Reshaping an antibody interface with a Vagococcus DUF1659 protein

The starting design was an antibody Fv set against a DUF1659 domain-containing protein from Vagococcus. Its heavy chain (HC) lay over the target's strands and an adjoining loop, while its light chain (LC) reached across the loops to a helix. Every structure and change in binding described here was computed from predicted interfaces, not measured.

Target sequence: MQPTFEEKKVQLVYDNLAGEKIQKQAISQLTEEASHEDIVSFAKIIGGLATAEEPLNHILIVESTRHTL

Starting design: VH: EVQLEQSGAELMKPGASVKISCKATGYDSTDYFLEWIKQRPGHSLEWIGEILQGYGYTYYNEKVKGKVTFTADASSNTAYMQLSSLTSEDSAVYYCARSEGRKSYWGQGTTLTVSS VL: DIELTQSPATLSVTPGDSVSLSCRASQSVSFYLHWYQQKSHESPRLLIKYASHLLSGIPSRFSGSGSGTDFTLSINSVETEDFGVYFCQQVYDLPKTFGGGTKLDIK

Predicted structure:
């Protein structure tokens, strides 16, 4: 059985210097061709645009593959 | 409040392995990394890596790849760092640390001495 | 790895003086730069996150500025408890890295 690409997304996780809870943002529907390096480069652009009160802390790259039984 | 309590000093022989613990009290967030930092006498601070405790995701400095393993035990709120194949270069104070918002927490440090 | 160069290596001052400590990164880290203080036989203490944000409980005589590659920690009217070593840390790229430190000594 060959797995098939289903979904790739990135979760952006921000620190919160003004409040009590971290902030999260999901960007879904990334193409299979979006490399790890491209996603990290995108995240650095987002991190440079973030406010210093809610800076980008880390990202989680999530890729789903479908296995048909 | 949050406190990080580390295990006590260790005196070890070359080639042995050691496991240093860092117990957290007062806080239970899975969204912040616990970091491990090394400081050799007369040297600056060196980032060893980090663990996202609730998920078990780990990141290691390439300089310590194969030397260091992070684990965590959610039931005891304790993180562990294991160092293997000890050499004199591993003699240092090791810290665990966590930061969230405008607060920062550091363990008291664990002194590891490796001598023949 | 991003290298951080701190200068001067040692700074000798009298209490009451105002000082500035420099940290320079080998490439841009935007504002993702932290400052630590370490006194003899103590754990490091985080003073400033993200170039300019003071942590809770840090005296207002400490301030940070800069972005990109050049950063400054300023201490207005140094007090006797301020003597120790100051480190910068970049958190822009992994591995996170520290500068070599600046020792603030009593003259």
């Amino acid at each position: 059985m060959q797995p098939t690409f289903e979904e790739k997304k990135v979760q952006l996780v921000y620190d919160n210097l003004a409040g009590e809870k971290i902030q999260k943002q999901a960007i879904s529907q990334l193409t299979e061709e979006a490399s790890h390096e491209d996603i990290v480069s995108f995240a650095k652009i987002i991190g440079g645009l973030a406010t210093a009160e809610e800076p980008l802390n880390h990202i989680l790259i999530v890729e789903s593959t479908r296995h048909t039984l | 409040e949050v406190q990080l309590e580390q295990s006590g000093a260790e005196l070890m022989k070359p080639g042995a392995s050691v496991k240093i613990s860092c117990k957290a009290t007062g806080y239970d967030s899975t969204d912040y990394f616990l970091e491990w930092i090394k400081q050799r006498p007369g040297h600056s601070l060196e980032w060893i890596g980090e663990i996202l405790q609730g998920y078990g995701y780990t990141y290691y400095n390439e300089k310590v790849k194969g030397k260091v393993t992070f684990t965590a035990d959610a039931s005891s709120n304790t993180a562990y760092m294991q160092l293997s194949s000890l050499t004199s270069e591993d003699s240092a104070v090791y810290y665990c640390a966590r930061s969230e918002g405008r607060k920062s927490y550091w363990g008291q440090g664990t002194t590891l001495t490796v001598s023949s | 790895d991003i290298e951080l160069t701190q200068s001067p290596a040692t700074l000798s001052v009298t209490p009451g003086d105002s000082v500035s400590l420099s940290c320079r990164a080998s490439q841009s880290v935007s504002f993702y730069l932290h400052w630590y203080q370490q006194k003899s036989h103590e754990s490091p203490r985080l003073l400033i996150k993200y170039a300019s944000h003071l942590l809770s409980g840090i005296p207002s005589r400490f301030s940070g500025s800069g972005s990109g590659t050049d950063f400054t920690l300023s201490i207005n009217s140094v007090e006797t408890e301020d003597f120790g070593v100051y480190f910068c840390q970049q958190v822009y790229d992994l591995p996170k890295t520290f500068g070599g430190g600046t020792k603030l000594d009593i003259k």

Numbering is sequential along each chain, and residues without an HC or LC label belong to the target. Target D15 was a meeting point, with hydrogen bonds from HC Y32, LC Y50 and the HC G101 backbone, and a salt bridge from LC K49. On one side, HC F33 and HC Y57 rested on H58 and L60. On the other, LC aromatics gathered around P55, and LC Y92 and LC D93 met K44. Each step was compared with the baseline, the best design up to that point.

The first step combined HC L52->I, HC G101->F and LC Y50->R. The leucine had no steady contact, the glycine bonded to D15, and the tyrosine bonded to D15 while lying against L17 and P55. Predicted affinity decreased sharply. No reliable pose emerged, so disruption around D15 was a plausible but unconfirmed cause.

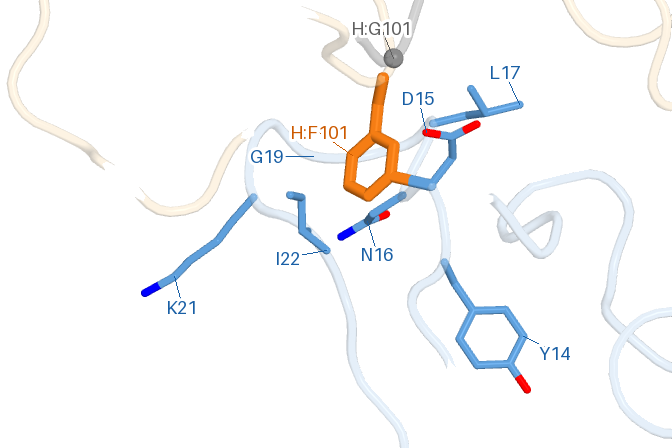
HC G101->F near target D15, N16 and L17, with the old side chain gray, the new one orange and target residues blue. Dashes in these pictures mark polar contacts in a single prediction; the text counts only contacts that most of the models share.

Next came HC Y32->R, LC F31->W and LC Y50->L. Both tyrosines had hydrogen-bonded to D15, and the phenylalanine had touched A50, A52 and P55. The set was predicted to impair binding. The antibody could not be placed with confidence, perhaps because two of the hydroxyls serving D15 were gone.

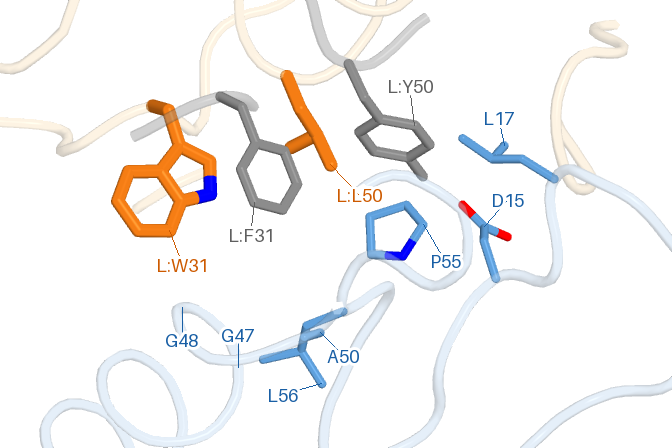
LC F31->W and LC Y50->L with target D15, L17, A50 and P55.

The third step joined HC G101->F, at the backbone contact with D15, to LC Y92->R and LC D93->G, at the two partners of K44. The modelled interface deteriorated, leaving no dependable pose. Removing an acid and adding a positive charge beside a lysine may have contributed.

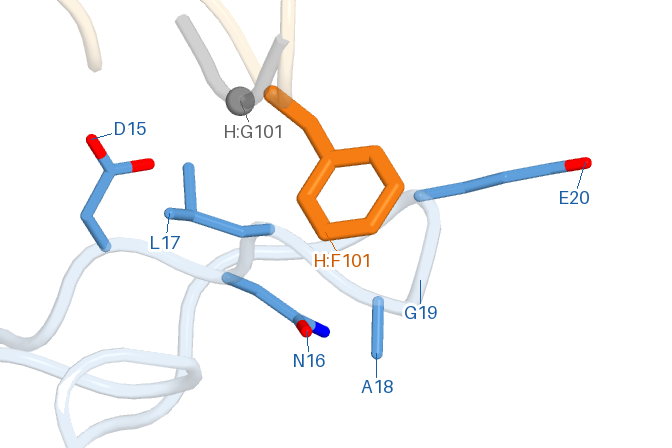
HC G101->F laid onto the earlier pose, beside the target loop from D15 to E20.

HC D31->S and LC Y32->R followed. The aspartate had touched I22 and paired with K24, while the tyrosine had covered P55 and bonded to the G47 and L56 backbones. Predicted affinity decreased. With the pose uncertain, either replacement could have been responsible.

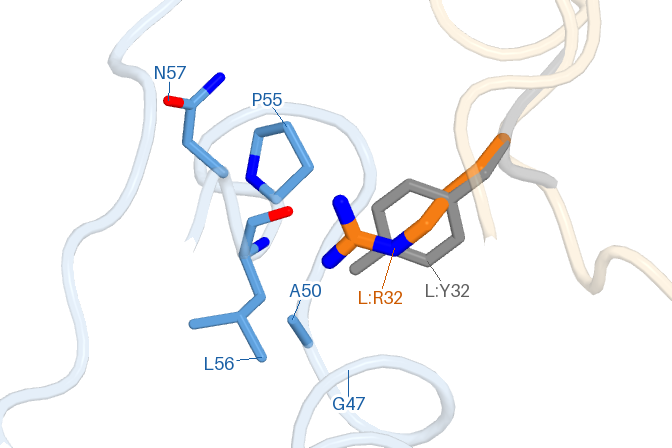
LC Y32->R laid onto the earlier pose, near target G47, P55 and L56.

HC Y57->F removed the hydroxyl from a ring resting on L60. Predicted binding was about the same, and the baseline stayed. The phenylalanine still met L60, suggesting that the ring sufficed there, although LC Y32 lost its packing against L56.

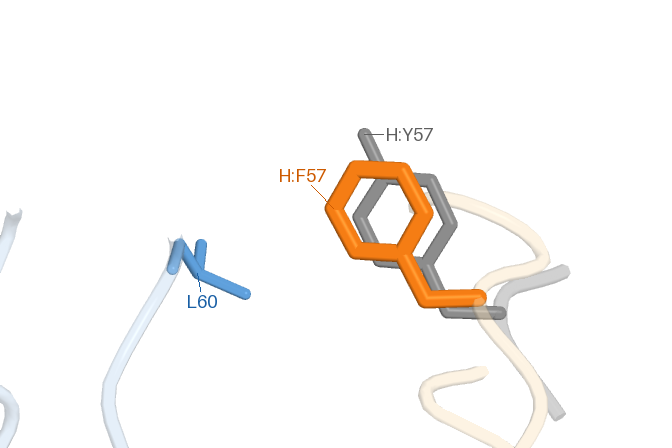
HC Y57->F beside target L60.

HC K103->Y changed a residue in the third HC binding loop that had no lasting target contact. It was predicted to impair binding. No trustworthy pose resulted, and the contacts did not explain the loss.

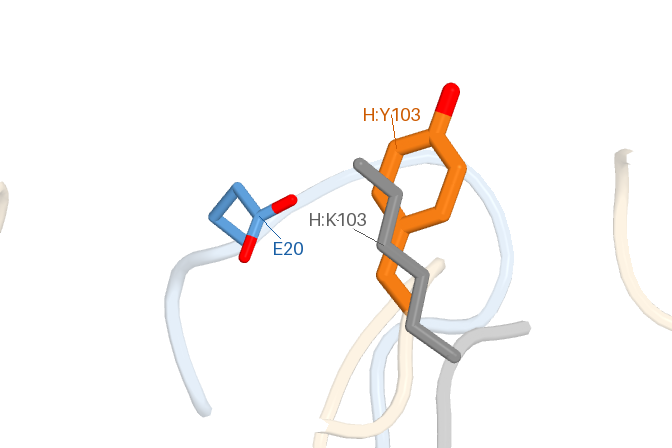
HC K103->Y near target E20.

HC F33->N exchanged the ring lying on H58 for a small amide. Predicted affinity was essentially unchanged, and the replacement was not kept. The asparagine only grazed N57, but HC L52 now leaned on L60, possibly compensating.

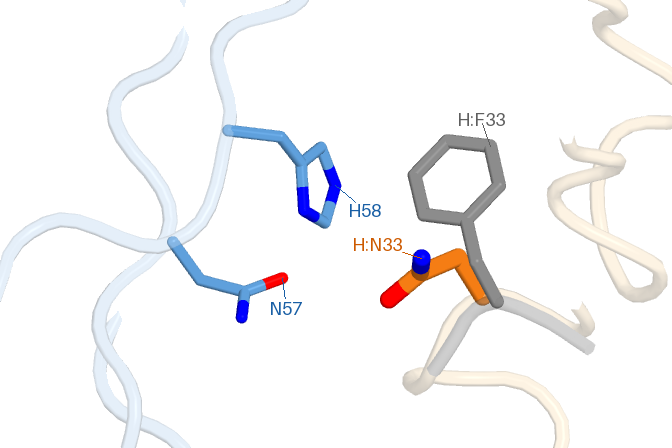
HC F33->N with target N57 and H58.

LC Y32->V altered, this time alone, the tyrosine that touched G47, P55 and L56. The modelled interface deteriorated, and its geometry became uncertain. Valine lacks both the reach and the hydroxyl of tyrosine, so it probably could not replace the bonds to the target backbone.

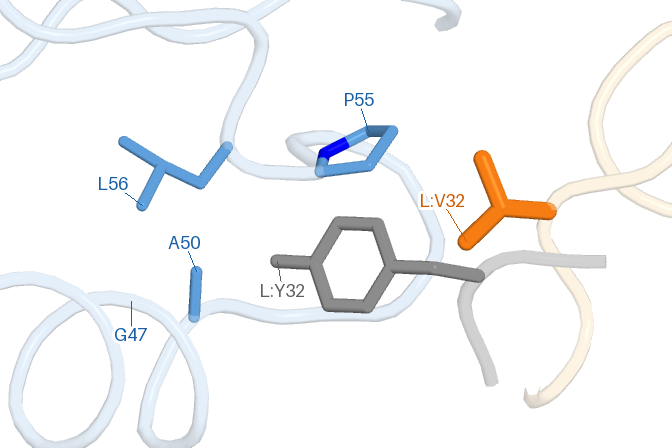
LC Y32->V among target G47, A50, P55 and L56.

The ninth step made HC Y32->T, LC Y50->S and LC Y92->N. The first two tyrosines had bonded to D15, and the third had lain against K44. Predicted affinity decreased, with no clear pose. These shorter side chains can form hydrogen bonds, but may have been unable to span the same gaps.

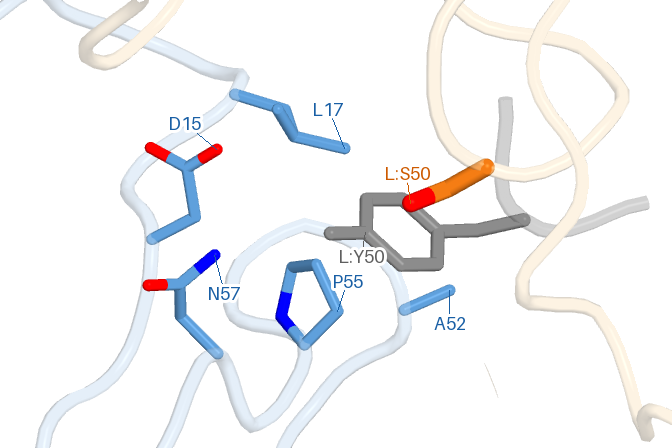
LC Y50->S with target D15, L17 and P55.

HC Q53->P and HC Y55->E changed two residues in the second HC binding loop, neither in steady contact with the target. Predicted affinity increased greatly, and this became the baseline. The glutamate hydrogen-bonded to Q11, while the proline made no steady contact. The pose shifted: HC E50 bonded to H58, HC F33 reached V13, HC Y32 traded D15 for the E20 backbone, and HC D31 left I22 and K24. The acid may have supplied a polar anchor and the proline may have stiffened the loop, but their contributions were not separated.

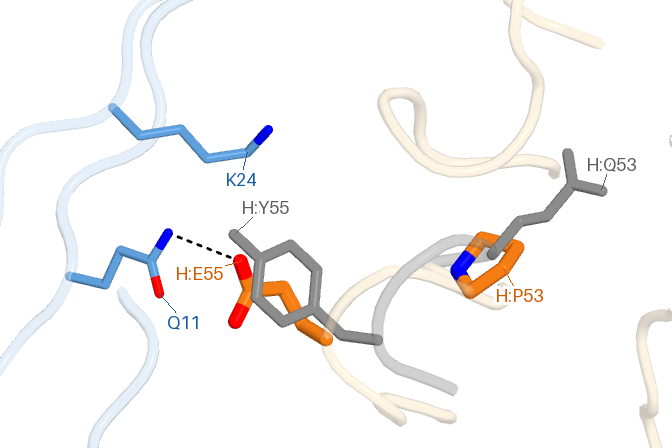
HC Y55->E and HC Q53->P near target Q11 and K24, with the old binder laid onto the new pose.

Then came HC F33->E, HC E55->W and HC R102->Y. The phenylalanine had covered V13, H58 and L60, the glutamate had bonded to Q11, and the arginine had paired backbone to backbone with N16 and G19. The modelled interface deteriorated severely. In a shifted pose, HC E33 bonded to N57, HC W55 touched L60 and HC Y102 touched L17, while the recently gained bonds to E20 and H58 disappeared. Placing a charge against a largely nonpolar patch was one possible cost.

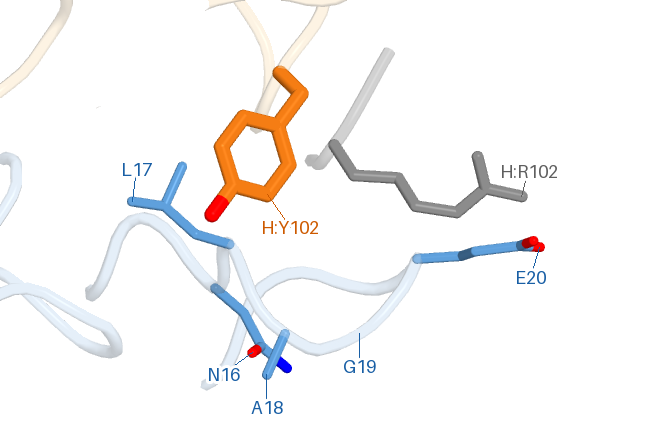
HC R102->Y beside the target loop from N16 to E20.

HC E100->Q neutralized a side chain lying against I22. This was predicted to improve binding and was carried forward. The glutamine kept I22 and added a hydrogen bond to N57. An amide can donate hydrogen bonds as well as accept them, and losing the charge may also have eased repulsion from nearby D15.

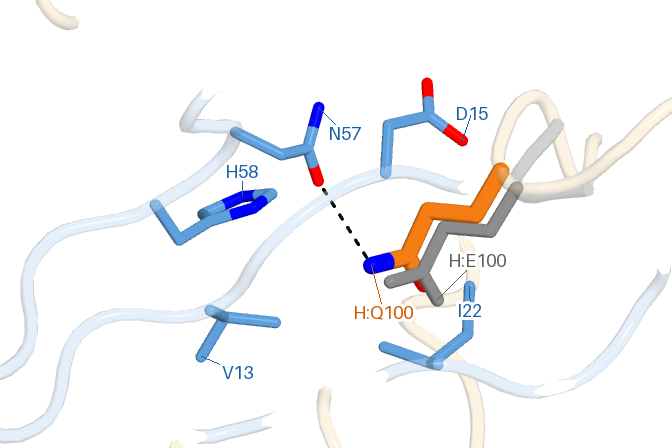
HC E100->Q with target D15, I22 and N57.

HC Y57->F was tried again on this baseline, where the tyrosine still rested on L60. Predicted affinity held roughly level, so the tyrosine stayed. The new ring reached V62 as well as L60, and K44 exchanged a hydrogen bond with LC Y92 for a salt bridge with LC D93, apparently to little net effect.

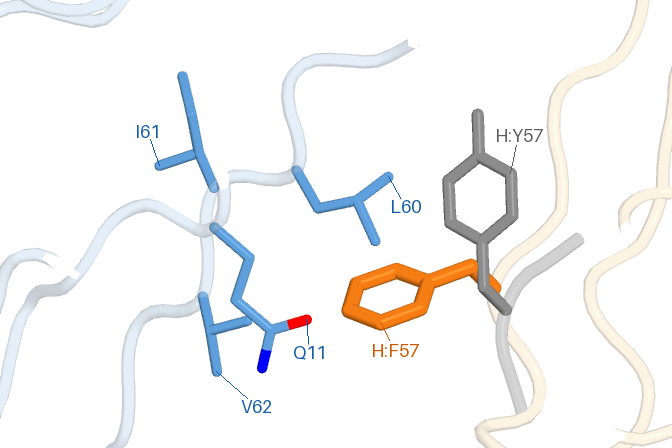
HC Y57->F near target Q11, L60 and V62.

The next step combined HC E55->N, HC Q100->E and LC K96->H. By now HC E55 formed a salt bridge with K24, while the glutamine met I22 and N57 and the lysine brushed H58. The combination was predicted to impair binding greatly. The pose moved, HC N55 and LC H96 found no steady partners, and HC E100 only skimmed D15. Undoing the favorable glutamine probably hurt, and losing the salt bridge may have added to it.

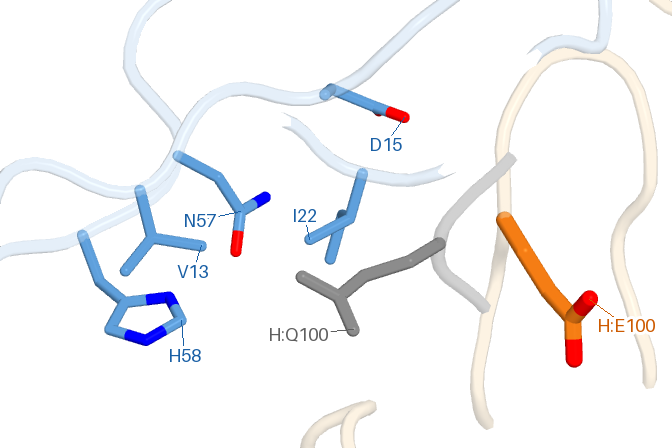
HC Q100->E with target D15, I22 and N57.

HC E55->Y changed only the acid paired with K24. A large decrease in predicted affinity followed. The tyrosine hydrogen-bonded to K24 and lay against L60, but these neutral contacts seemed a poor substitute for the attraction between opposite charges.

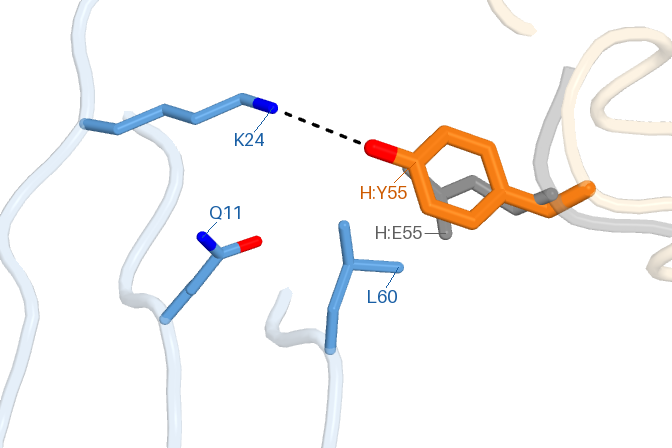
HC E55->Y near target Q11, K24 and L60, with the old binder laid onto the new pose.

HC Y57->F was then joined by HC S99->N and LC Y92->E. The old residues had, respectively, rested on L60, grazed D15, and both touched and hydrogen-bonded to K44. The modelled interface improved, and all three entered the baseline. HC F57 covered L60 and V62, HC N99 still only grazed D15, and LC E92 formed a salt bridge with K44. Since the phenylalanine alone had been neutral, the new charge pair was a likely contributor, though it was never tested separately.

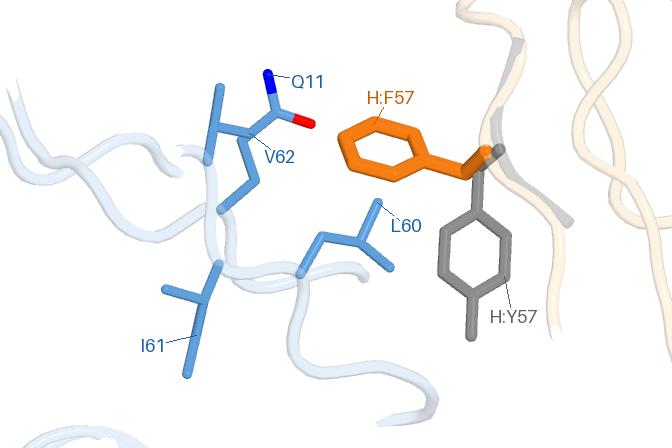
HC Y57->F with target Q11, L60, I61 and V62.

HC F33->Y added a hydroxyl to the ring seated on H58 and L60. Predicted affinity decreased steeply. The tyrosine bonded to H58 but left L60, HC E50 lost its bond to H58, and HC Y32 let go of E20 and I22. The hydroxyl may have upset the surrounding network, at a cost that new contacts with K21 and the E20 backbone did not repay.

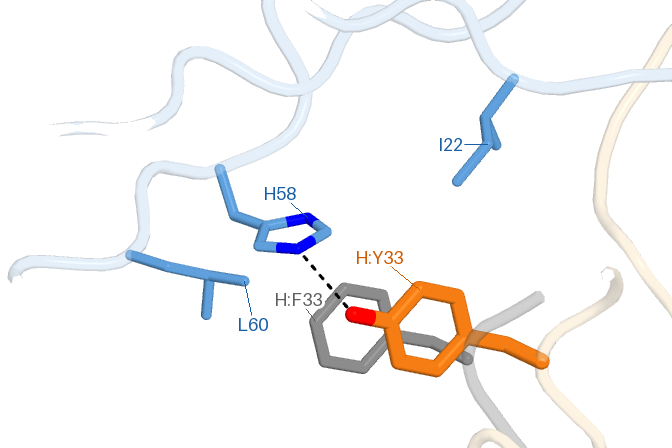
HC F33->Y among target I22, H58 and L60.

Another step made HC L52->Y, HC G101->P and LC Y50->I. The leucine had lightly touched K24 and L60, the glycine had bonded to D15, and the tyrosine had bonded to D15 and N57. The modelled interface deteriorated drastically, with no credible pose. Proline has no backbone NH and isoleucine no hydroxyl, so D15 may have lost two partners at once.

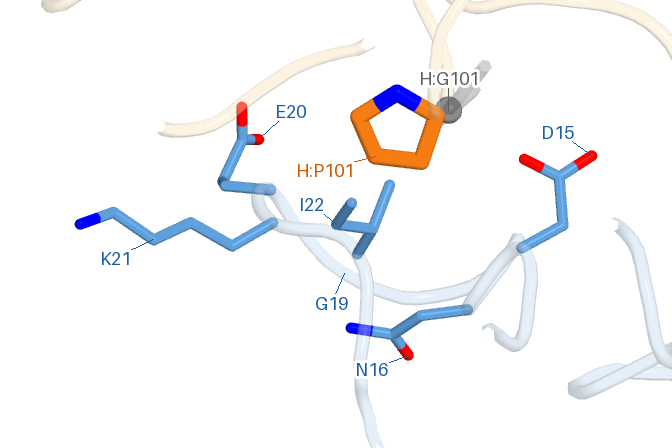
HC G101->P near target D15, N16, G19 and I22.

The best design overall came from the sixteenth step, with predicted binding far better than at the start. It carried HC Q53->P, HC Y55->E, HC Y57->F, HC S99->N, HC E100->Q and LC Y92->E, and its interface was modelled with confidence.

Final design: VH: EVQLEQSGAELMKPGASVKISCKATGYDSTDYFLEWIKQRPGHSLEWIGEILPGEGFTYYNEKVKGKVTFTADASSNTAYMQLSSLTSEDSAVYYCARNQGRKSYWGQGTTLTVSS VL: DIELTQSPATLSVTPGDSVSLSCRASQSVSFYLHWYQQKSHESPRLLIKYASHLLSGIPSRFSGSGSGTDFTLSINSVETEDFGVYFCQQVEDLPKTFGGGTKLDIK

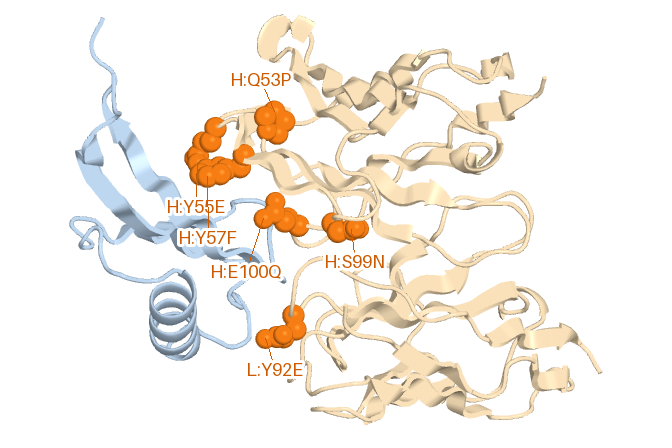
The whole final complex, with the target pale blue, the binder pale orange and side chains that differ from the start as orange spheres.

Against this target, the predictions favored acids facing its lysines: HC E55 opposite K24 and, less certainly, LC E92 opposite K44. Beside I22 and N57 they preferred the neutral amide of HC Q100 to an acid. D15 was held by LC K49, LC Y50 and the HC G101 backbone, and the loop beyond it by HC Y32, HC R98, HC R102 and LC H53. Every variant replacing LC Y50 or HC G101 fared worse, although always in company with other replacements.

Rings carried much of the remaining interface, with LC F31 on P55, LC Y32 on L56, and either tyrosine or phenylalanine at HC position 57 over L60. H58 was served by HC E50 and HC F33, a position that tolerated asparagine in the early pose but not tyrosine in the later one. The predictions argued against adding that hydroxyl, shortening LC Y32, stripping D15 of its partners, or trading the salt bridge with K24 for a larger neutral side chain.